# Editing a nanobody against a *Helicobacter bilis* NYN domain-containing protein

Our target was an NYN domain-containing protein from *Helicobacter bilis*.

Here is its sequence, possibly a single domain: MAVKRPRVAIVFDSENNAAQTRQRITTSMERVLRHGNVVLKAAFGFASKRLQQTYREYGITNYSRNGRIDTQKNIADMRICKYAKEHYREFDCLVIVSDDNDFTPLLTFLKEKGKRVVVYGTQKVGRMLLCESNEYYELRKVCQ

And here is the starting nanobody, numbered sequentially rather than by an antibody scheme: EVQLVESGGGLVQAGGSLRLSCVASGIITDINAMAWYRQPPGNERDWVATIIGDDTNYADSVKGRFTVSRDNAKNTLYLQMNSLEPEDTATYYCWDKRREIWGQGTLVTVSS

Backbone model:
């Protein structure tokens, strides 16, 4: 009898400190494998050229926008929510890389659809996001 | 002390194949998150392939022709290169993505 591993989607909030270094993205990609088979990898929000290259090297689909208007700083949040709601039938578990409480309603929605929700964040992780998640992992700096 | 040592480079005819090896030692006790880069003569170092766990990703220029793999027992990273083209001529480097350590490089020359 074959054991089926969960299908995992991972999304990066490029405008959040949790997703802004190569080290944190690498740690996220190593750890996400613990949850199952990764079927979706996506990043949203404004990202530097260096960050965009990191996404490319890890096979992370980059939905960042050139020429974004500075007054619309929550576009990444809206696009992540839209993406997750469009694709939830394709995954059993969502990992979101962000500290932002604004994703709390998304976690609630996905749990109502029977999905496991995991947050990779920093020490600044929003309390509501943390409390709504099924699992939390802190992406710490590596001291040298 | 050299911590990543590439080998397997050489001269090969277009359409041929080579397998590169990268042996890790010293402080590199696992090779879970690794990559291959290459530097064509007179050009900047370009990304070729990444392996993290069982997840692999390739540059468009090598997709379908190159395969990255790992043997954990030997602490060795491999790059199988098939259907080689003259544009694949470069020094090939392995890279430990977590520790940010480069290998010394191995030269691949693809002749017409």
């Amino acid at each position: 009898m074959a054991v089926k591993r969960p299908r995992v989607a991972i999304v990066f909030d490029s405008e959040n400190n949790a997703a802004q270094t190569r080290q944190r993205i690498t740690t996220s990609m190593e750890r996400v494998l613990r949850h199952g088979n990764v079927v979706l990898k996506a990043a949203f929000g404004f990202a530097s050229k260096r960050l965009q290259q990191t996404y490319r090297e890890y096979g992370i689909t980059n939905y960042s926008r050139n020429g974004r208007i500075d007054t619309q700083k929550n576009i990444a949040d809206m696009r992540i929510c839209k993406y997750a709601k469009e694709h939830y039938r394709e995954f059993d578990c969502l990992v979101i890389v962000s500290d932002d409480n604004d994703f709390t309603p998304l976690l609630t929605f996905l749990k109502e659809k029977g999905k496991r929700v995991v947050v990779y964040g920093t020490q600044k992780v929003g309390r509501m996001l943390l409390c709504e998640s099924n699992e939390y992992y802190e992406l710490r700096k590596v001291c040298q | 002390e050299v911590q990543l040592v590439e080998s397997g480079g050489g001269l090969v005819q277009a359409g041929g194949s080579l397998r590169l090896s990268c042996v890790a030692s010293g402080i590199i006790t696992d090779i879970n998150a690794m990559a291959w880069y290459r530097q064509p003569p007179g050009n900047e170092r370009d990304w070729v392939a990444t392996i993290i766990g069982d997840d692999t990703n390739y540059a468009d220029s090598v997709k379908g022709r190159f395969t990255v793999s790992r043997d954990n027992a030997k602490n060795t990273l491999y790059l199988q290169m098939n259907s080689l083209e003259p544009e694949d001529t470069a020094t090939y480097y392995c890279w430990d993505k977590r520790r940010e350590i480069w290998g010394q490089g191995t030269l691949v020359t693809v002749s017409s």

Every structure and binding outcome that follows was predicted by a model, and none was measured.

## 1. p.Ala33Gly

We begin with p.Ala33Gly versus the starting nanobody, our first working design: a large predicted advantage to the working design. In CDR1, Ala33 had rested against the target's helical Glu30. With glycine, the model found no reliable placement for the binder. Losing the methyl group may have cost packing or loosened the loop, and alanine stayed.

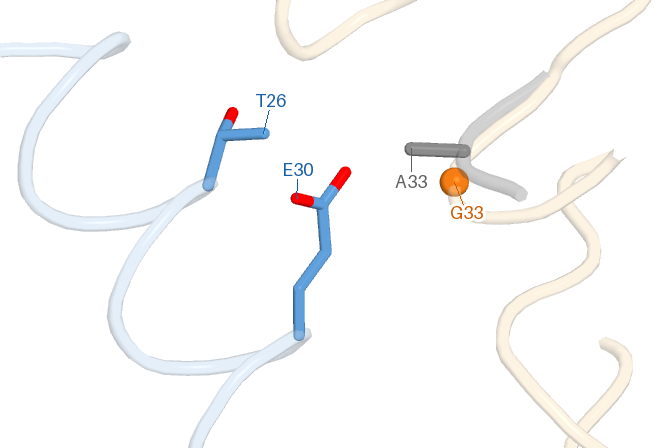
Here is p.Ala33Gly by target Thr26 and Glu30, with old side chains gray, new ones orange and target residues blue. Dashes in these pictures mark polar contacts in a single prediction; the discussion ignores those that don't recur across predictions.

## 2. p.Asp30Trp

The predicted grip of the p.Asp30Trp variant tightened, and it became the working design. Neither aspartate nor tryptophan at this CDR1 position touched the target steadily. Over in CDR3, however, Glu100 gained packing and a hydrogen bond with target Gln23, so the benefit may have been indirect.

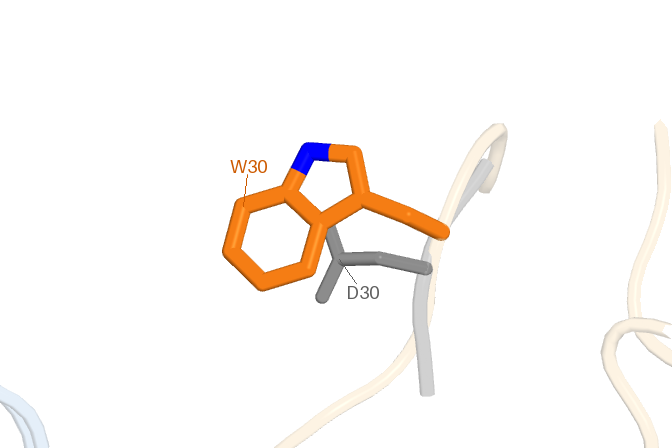
This is p.Asp30Trp, with no target residue near enough to draw.

## 3. p.Ile52Pro

Within the binder, p.Ile52Pro sharply decreased predicted affinity and was dropped. Ile52, in CDR2, had nestled against the target's helical Met29, Glu30 and Tyr58. Proline gave no dependable complex, perhaps because its ring constrained the backbone and could not fill the same space.

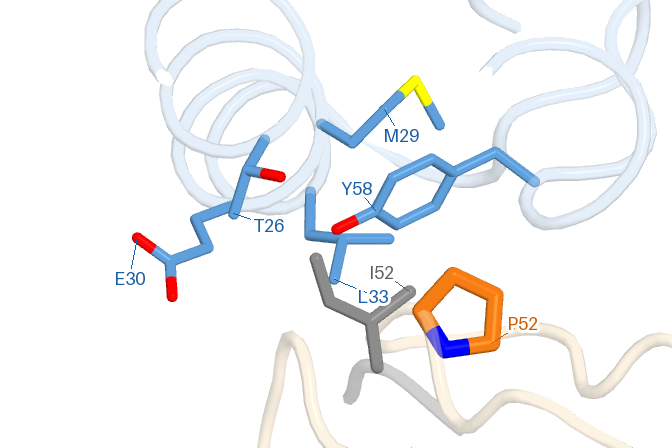
Here p.Ile52Pro is laid onto the earlier pose, beside target Thr26, Met29, Glu30, Leu33 and Tyr58.

## 4. p.Asn57Ser

The computed binding verdict on p.Asn57Ser: much worse. The binder's Asn57, in CDR2, had leaned on target Tyr58 and hydrogen-bonded to its backbone. Serine left the docking uncertain, possibly because it was too short to do those jobs. Asparagine remained.

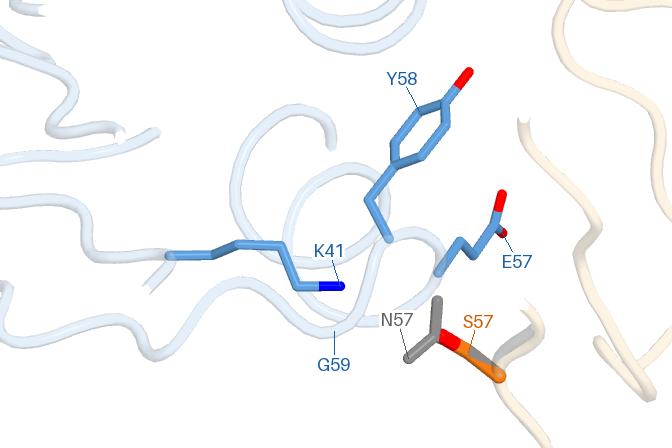
We see p.Asn57Ser on the earlier pose, with target Lys41, Glu57, Tyr58 and Gly59.

## 5. p.Ile52Ala

Modeling suggested that, upon p.Ile52Ala, the binder lost much of its affinity. No convincing bound arrangement emerged. Alanine is nonpolar, but its single methyl presumably could not span target Met29, Glu30 and Tyr58 as isoleucine had. The edit was discarded.

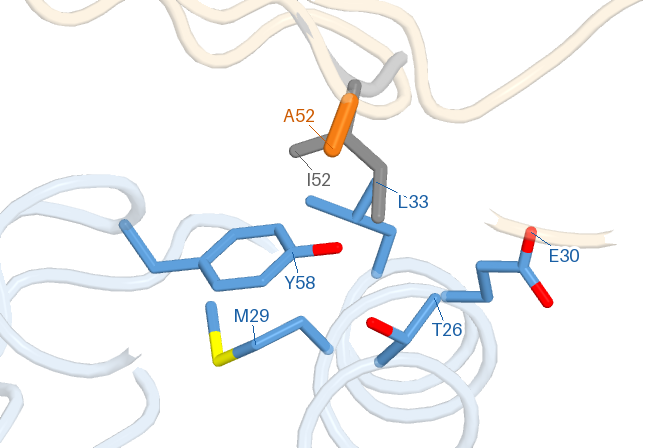
This view overlays p.Ile52Ala on the earlier pose, near target Met29, Glu30 and Tyr58.

## 6. p.Ile52Phe

Next, p.Ile52Phe versus the working design: the working design held its place by a wide predicted margin. The ring touched target Met29, Leu33 and Tyr58, but missed Glu30. Binder Ala33 and Thr50 lost packing, Glu100 lost its hydrogen bond, and Lys97 came near the target's like-charged Arg22. The extra bulk seemed to unsettle the wider interface.

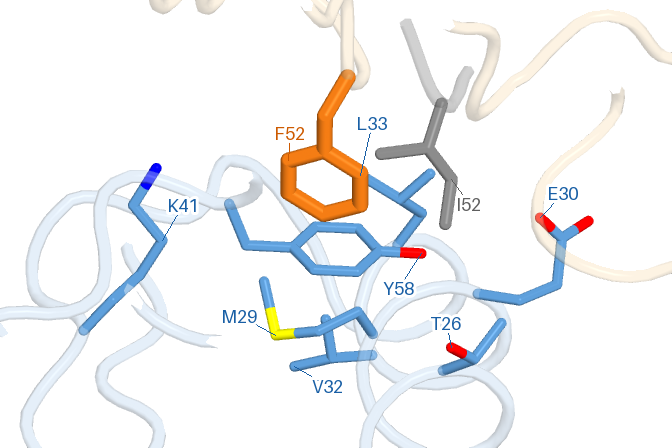
Here is p.Ile52Phe among target Met29, Glu30, Leu33 and Tyr58.

## 7. p.Ile52Ser

The modeled grip of the p.Ile52Ser variant loosened greatly, and the binder could not be placed with confidence. A small polar side chain was probably a poor substitute for isoleucine against the greasy surfaces of target Met29 and Tyr58. Isoleucine stayed.

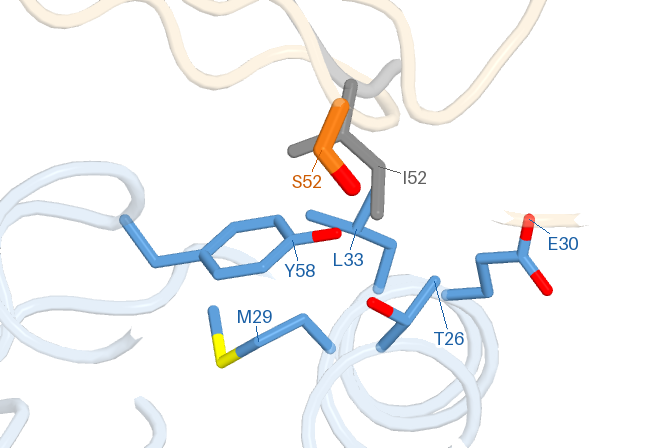
On the earlier pose, p.Ile52Ser appears with target Met29, Glu30, Leu33 and Tyr58.

## 8. p.Ala33Ser

Within the binder, p.Ala33Ser left predicted affinity about the same and was not adopted. Serine lay against target Glu30 just as alanine had. Recall the glycine design: together, the two suggested that having a small side chain here mattered more than its polarity.

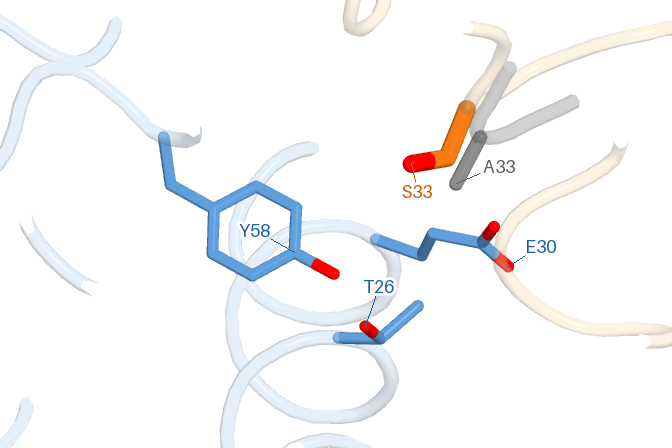
This is p.Ala33Ser beside target Thr26, Glu30 and Tyr58.

## 9. p.Lys97Gly

The predicted binding verdict on p.Lys97Gly: improved, and the edit was carried forward. Notice what it gave up. In CDR3, Lys97 had formed a salt bridge with target Glu57 and pressed on Tyr58, whereas glycine only grazed target Thr26 and Glu30. Binder Asn57 also lost its hydrogen bond.

In exchange, binder Trp30 and Ile31 settled onto target Leu33, and the backbone of binder Ala33 hydrogen-bonded to target Glu30. Removing the long lysine may have let CDR1 seat more closely.

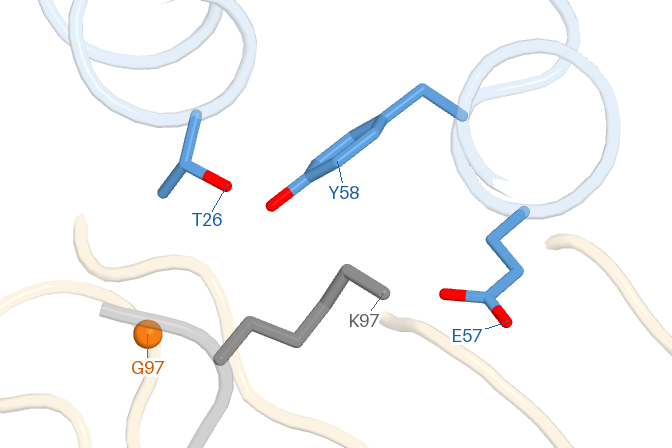
We see p.Lys97Gly with target Thr26, Glu57 and Tyr58.

## 10. p.Thr50Ser

Modeling suggested that the binder lost affinity upon p.Thr50Ser, so threonine remained. At this CDR2 position, both residues hydrogen-bonded to the backbone of target Glu57, but only threonine also packed against target Tyr58. Its extra methyl group probably made the difference.

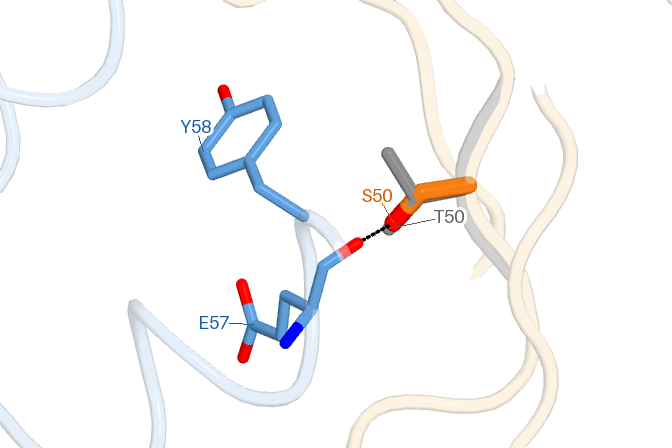
Here is p.Thr50Ser next to target Glu57 and Tyr58.

## 11. p.Ile52Met

Now p.Ile52Met versus the working design: a large computed advantage to the working design, which stood. Methionine touched the same target residues as isoleucine, namely Met29, Glu30, Leu33 and Tyr58, so the contacts did not explain the loss. Perhaps a flexible chain could not reproduce isoleucine's compact, branched fit.

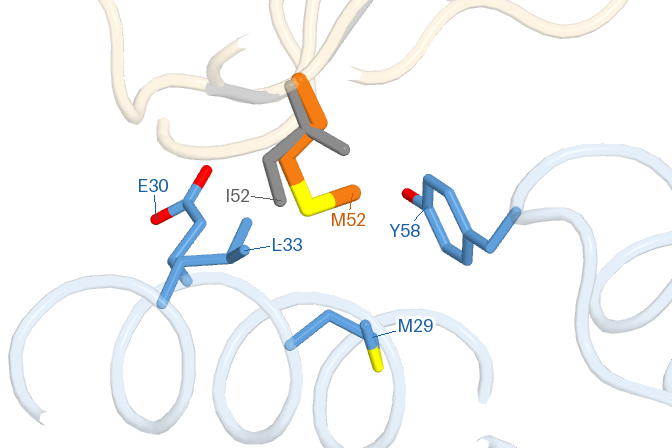
This view shows p.Ile52Met with target Met29, Glu30, Leu33 and Tyr58.

## 12. p.Ile31Asp

With p.Ile31Asp, the predicted grip on the target tightened, giving us a new working design. In CDR1, Ile31 had rested on target Leu33, while aspartate merely brushed that leucine and target Glu30. A hydrophobic contact faded and no new bond appeared, leaving this gain unexplained by the contacts.

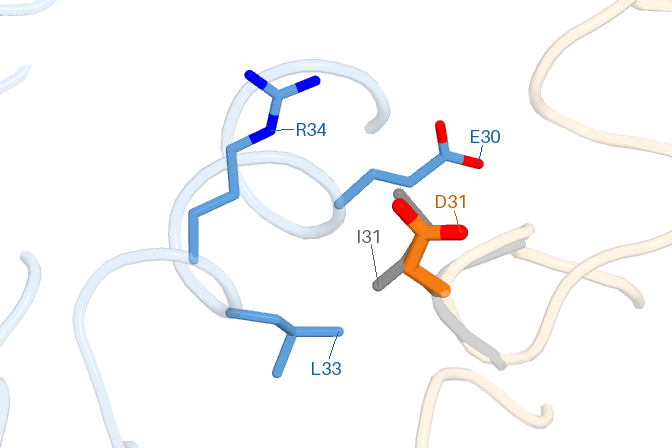
Here p.Ile31Asp appears with target Glu30, Leu33 and Arg34.

## 13. p.Asn32Gln

Within the binder, p.Asn32Gln did not appreciably alter computed affinity and was left behind. By then, Asn32 in CDR1 only skimmed target Glu30, and the longer amide did the same. There was apparently little to gain or lose.

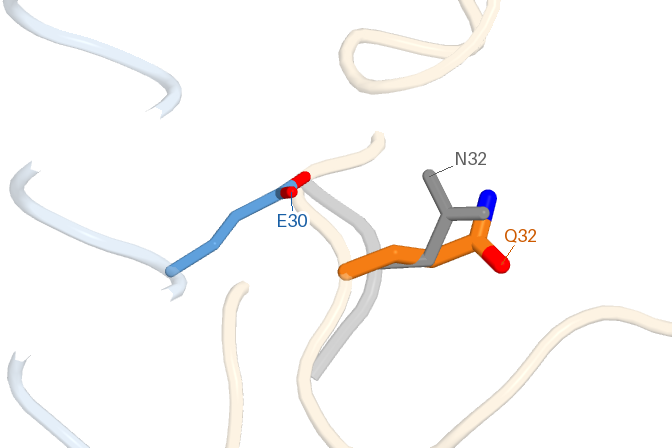
This is p.Asn32Gln near target Glu30.

## 14. p.Asp55Trp

The modeled binding verdict on p.Asp55Trp: steady. This CDR2 edit traded a salt bridge with target Lys41 for packing against target Tyr58 and Gly59. Binder Asn57 gained a hydrogen bond to the backbone of target Arg56, while binder Thr50 lost its hydrogen bond and Ile52 slipped off target Tyr58. Gains and losses seemed to cancel, and aspartate stayed.

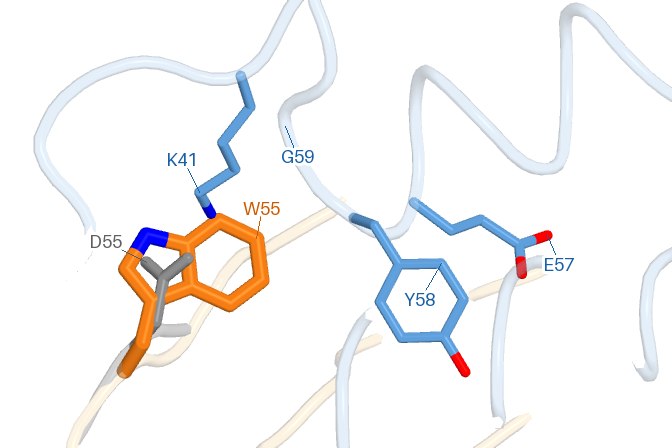
We see p.Asp55Trp among target Lys41, Glu57, Tyr58 and Gly59.

## 15. p.Gly53Ala

Modeling suggested that, upon p.Gly53Ala, the binder roughly retained its affinity. Glycine in CDR2 had scarcely reached target Leu33. Alanine made proper contact, but neighboring Ile52 lost touch with target Tyr58, plausibly an even trade. The working design kept glycine.

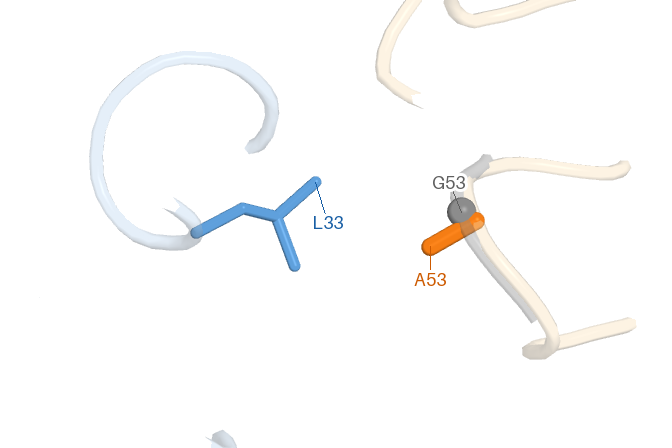
Here is p.Gly53Ala beside target Leu33.

## 16. p.Trp95Arg

Then p.Trp95Arg versus the working design: a predicted tie, so tryptophan remained. In CDR3, Trp95 had lain against target Arg22, and the edit put two positive charges close together. You might expect a penalty, but binder Asn57 regained its hydrogen bond to the backbone of target Tyr58, which may have compensated.

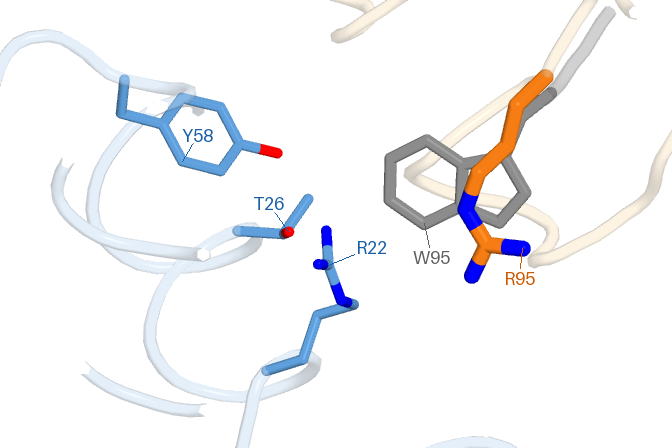
This view shows p.Trp95Arg with target Arg22, Thr26 and Tyr58.

## 17. p.Ile52Tyr

The computed grip of the p.Ile52Tyr variant loosened, and the edit was dropped. Tyrosine kept contact with target Met29, Leu33 and Tyr58, lost Glu30, and hydrogen-bonded to target Lys41 and the Tyr58 backbone. Binder Asn57 gained a hydrogen bond to the backbone of target Glu57, but binder Thr50 lost both its hydrogen bond and its packing. The new bonds apparently could not repay the cost of accommodating a ring.

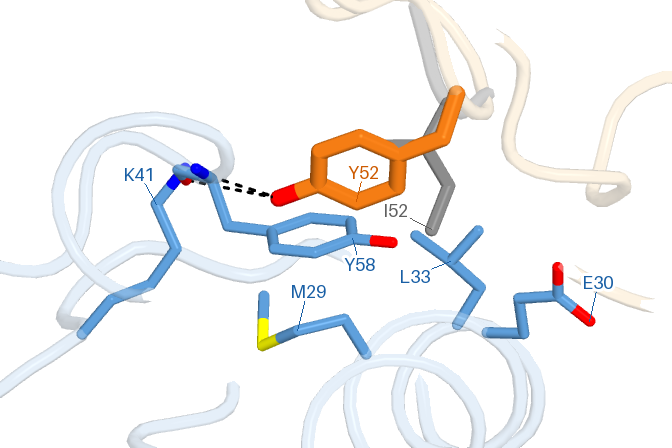
Here is p.Ile52Tyr among target Met29, Glu30, Leu33, Lys41 and Tyr58.

## 18. p.Arg98Gly

Within the binder, p.Arg98Gly made little difference to predicted affinity and was not kept. In CDR3, Arg98 had offered target Glu30 both packing and a salt bridge. Glycine hydrogen-bonded to that glutamate through its backbone instead, and binder Asp31 settled against target Leu33, perhaps making up the loss.

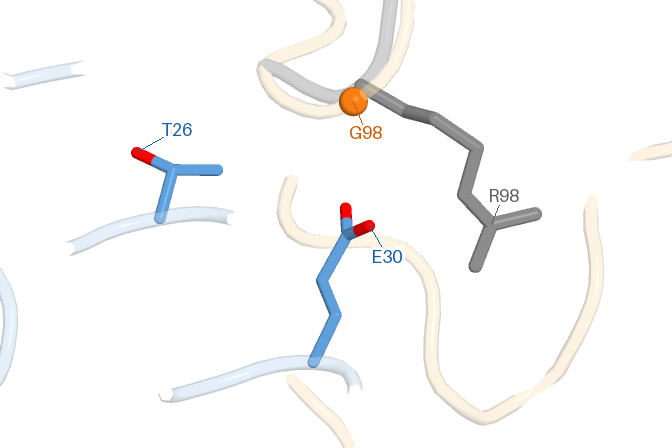
This is p.Arg98Gly near target Thr26 and Glu30.

## What the predictions favored

The best design overall was design 12, carrying p.Asp30Trp/p.Ile31Asp/p.Lys97Gly. It was predicted to bind far better than the start, with a confidently modeled interface.

Here is its sequence: EVQLVESGGGLVQAGGSLRLSCVASGIITWDNAMAWYRQPPGNERDWVATIIGDDTNYADSVKGRFTVSRDNAKNTLYLQMNSLEPEDTATYYCWDGRREIWGQGTLVTVSS

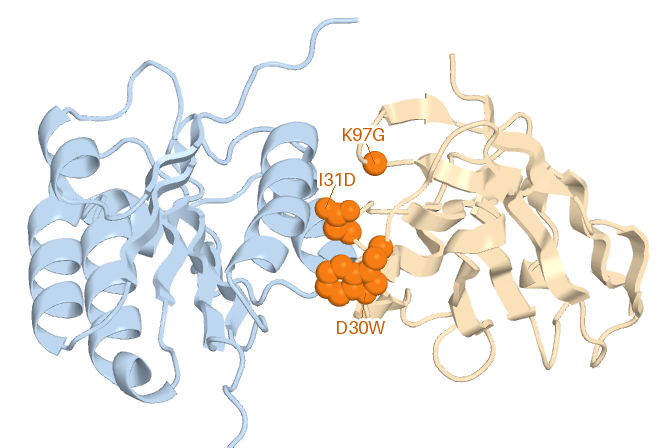
The whole final complex appears with the target pale blue, the binder pale orange and the side chains that differ from the start as orange spheres.

So what did this target want? The predictions favored a close fit against its helical Met29, Glu30, Leu33 and Tyr58. On the binder, that meant branched, hydrophobic isoleucine at 52, alanine or serine at 33, threonine's hydroxyl and methyl at 50, and asparagine over serine at 57. They also preferred tryptophan at 30, aspartate at 31 and glycine at 97, possibly in part for how the loops sat.

Around that center, the binder's framework Tyr37 hydrogen-bonded to target Arg22 and Glu57, its Trp47 covered target Arg56 and Glu57, and its Glu100 met target Gln23, although no edit tested these. The salt bridges from binder Asp55 and Arg98 could each be traded for other contacts at little predicted cost.

The predictions argued against glycine at binder position 33, trimming 50 or 57 to serine, and putting a small, aromatic, flexible or proline residue at 52. On this surface, shape appeared to count for more than any single charge pair.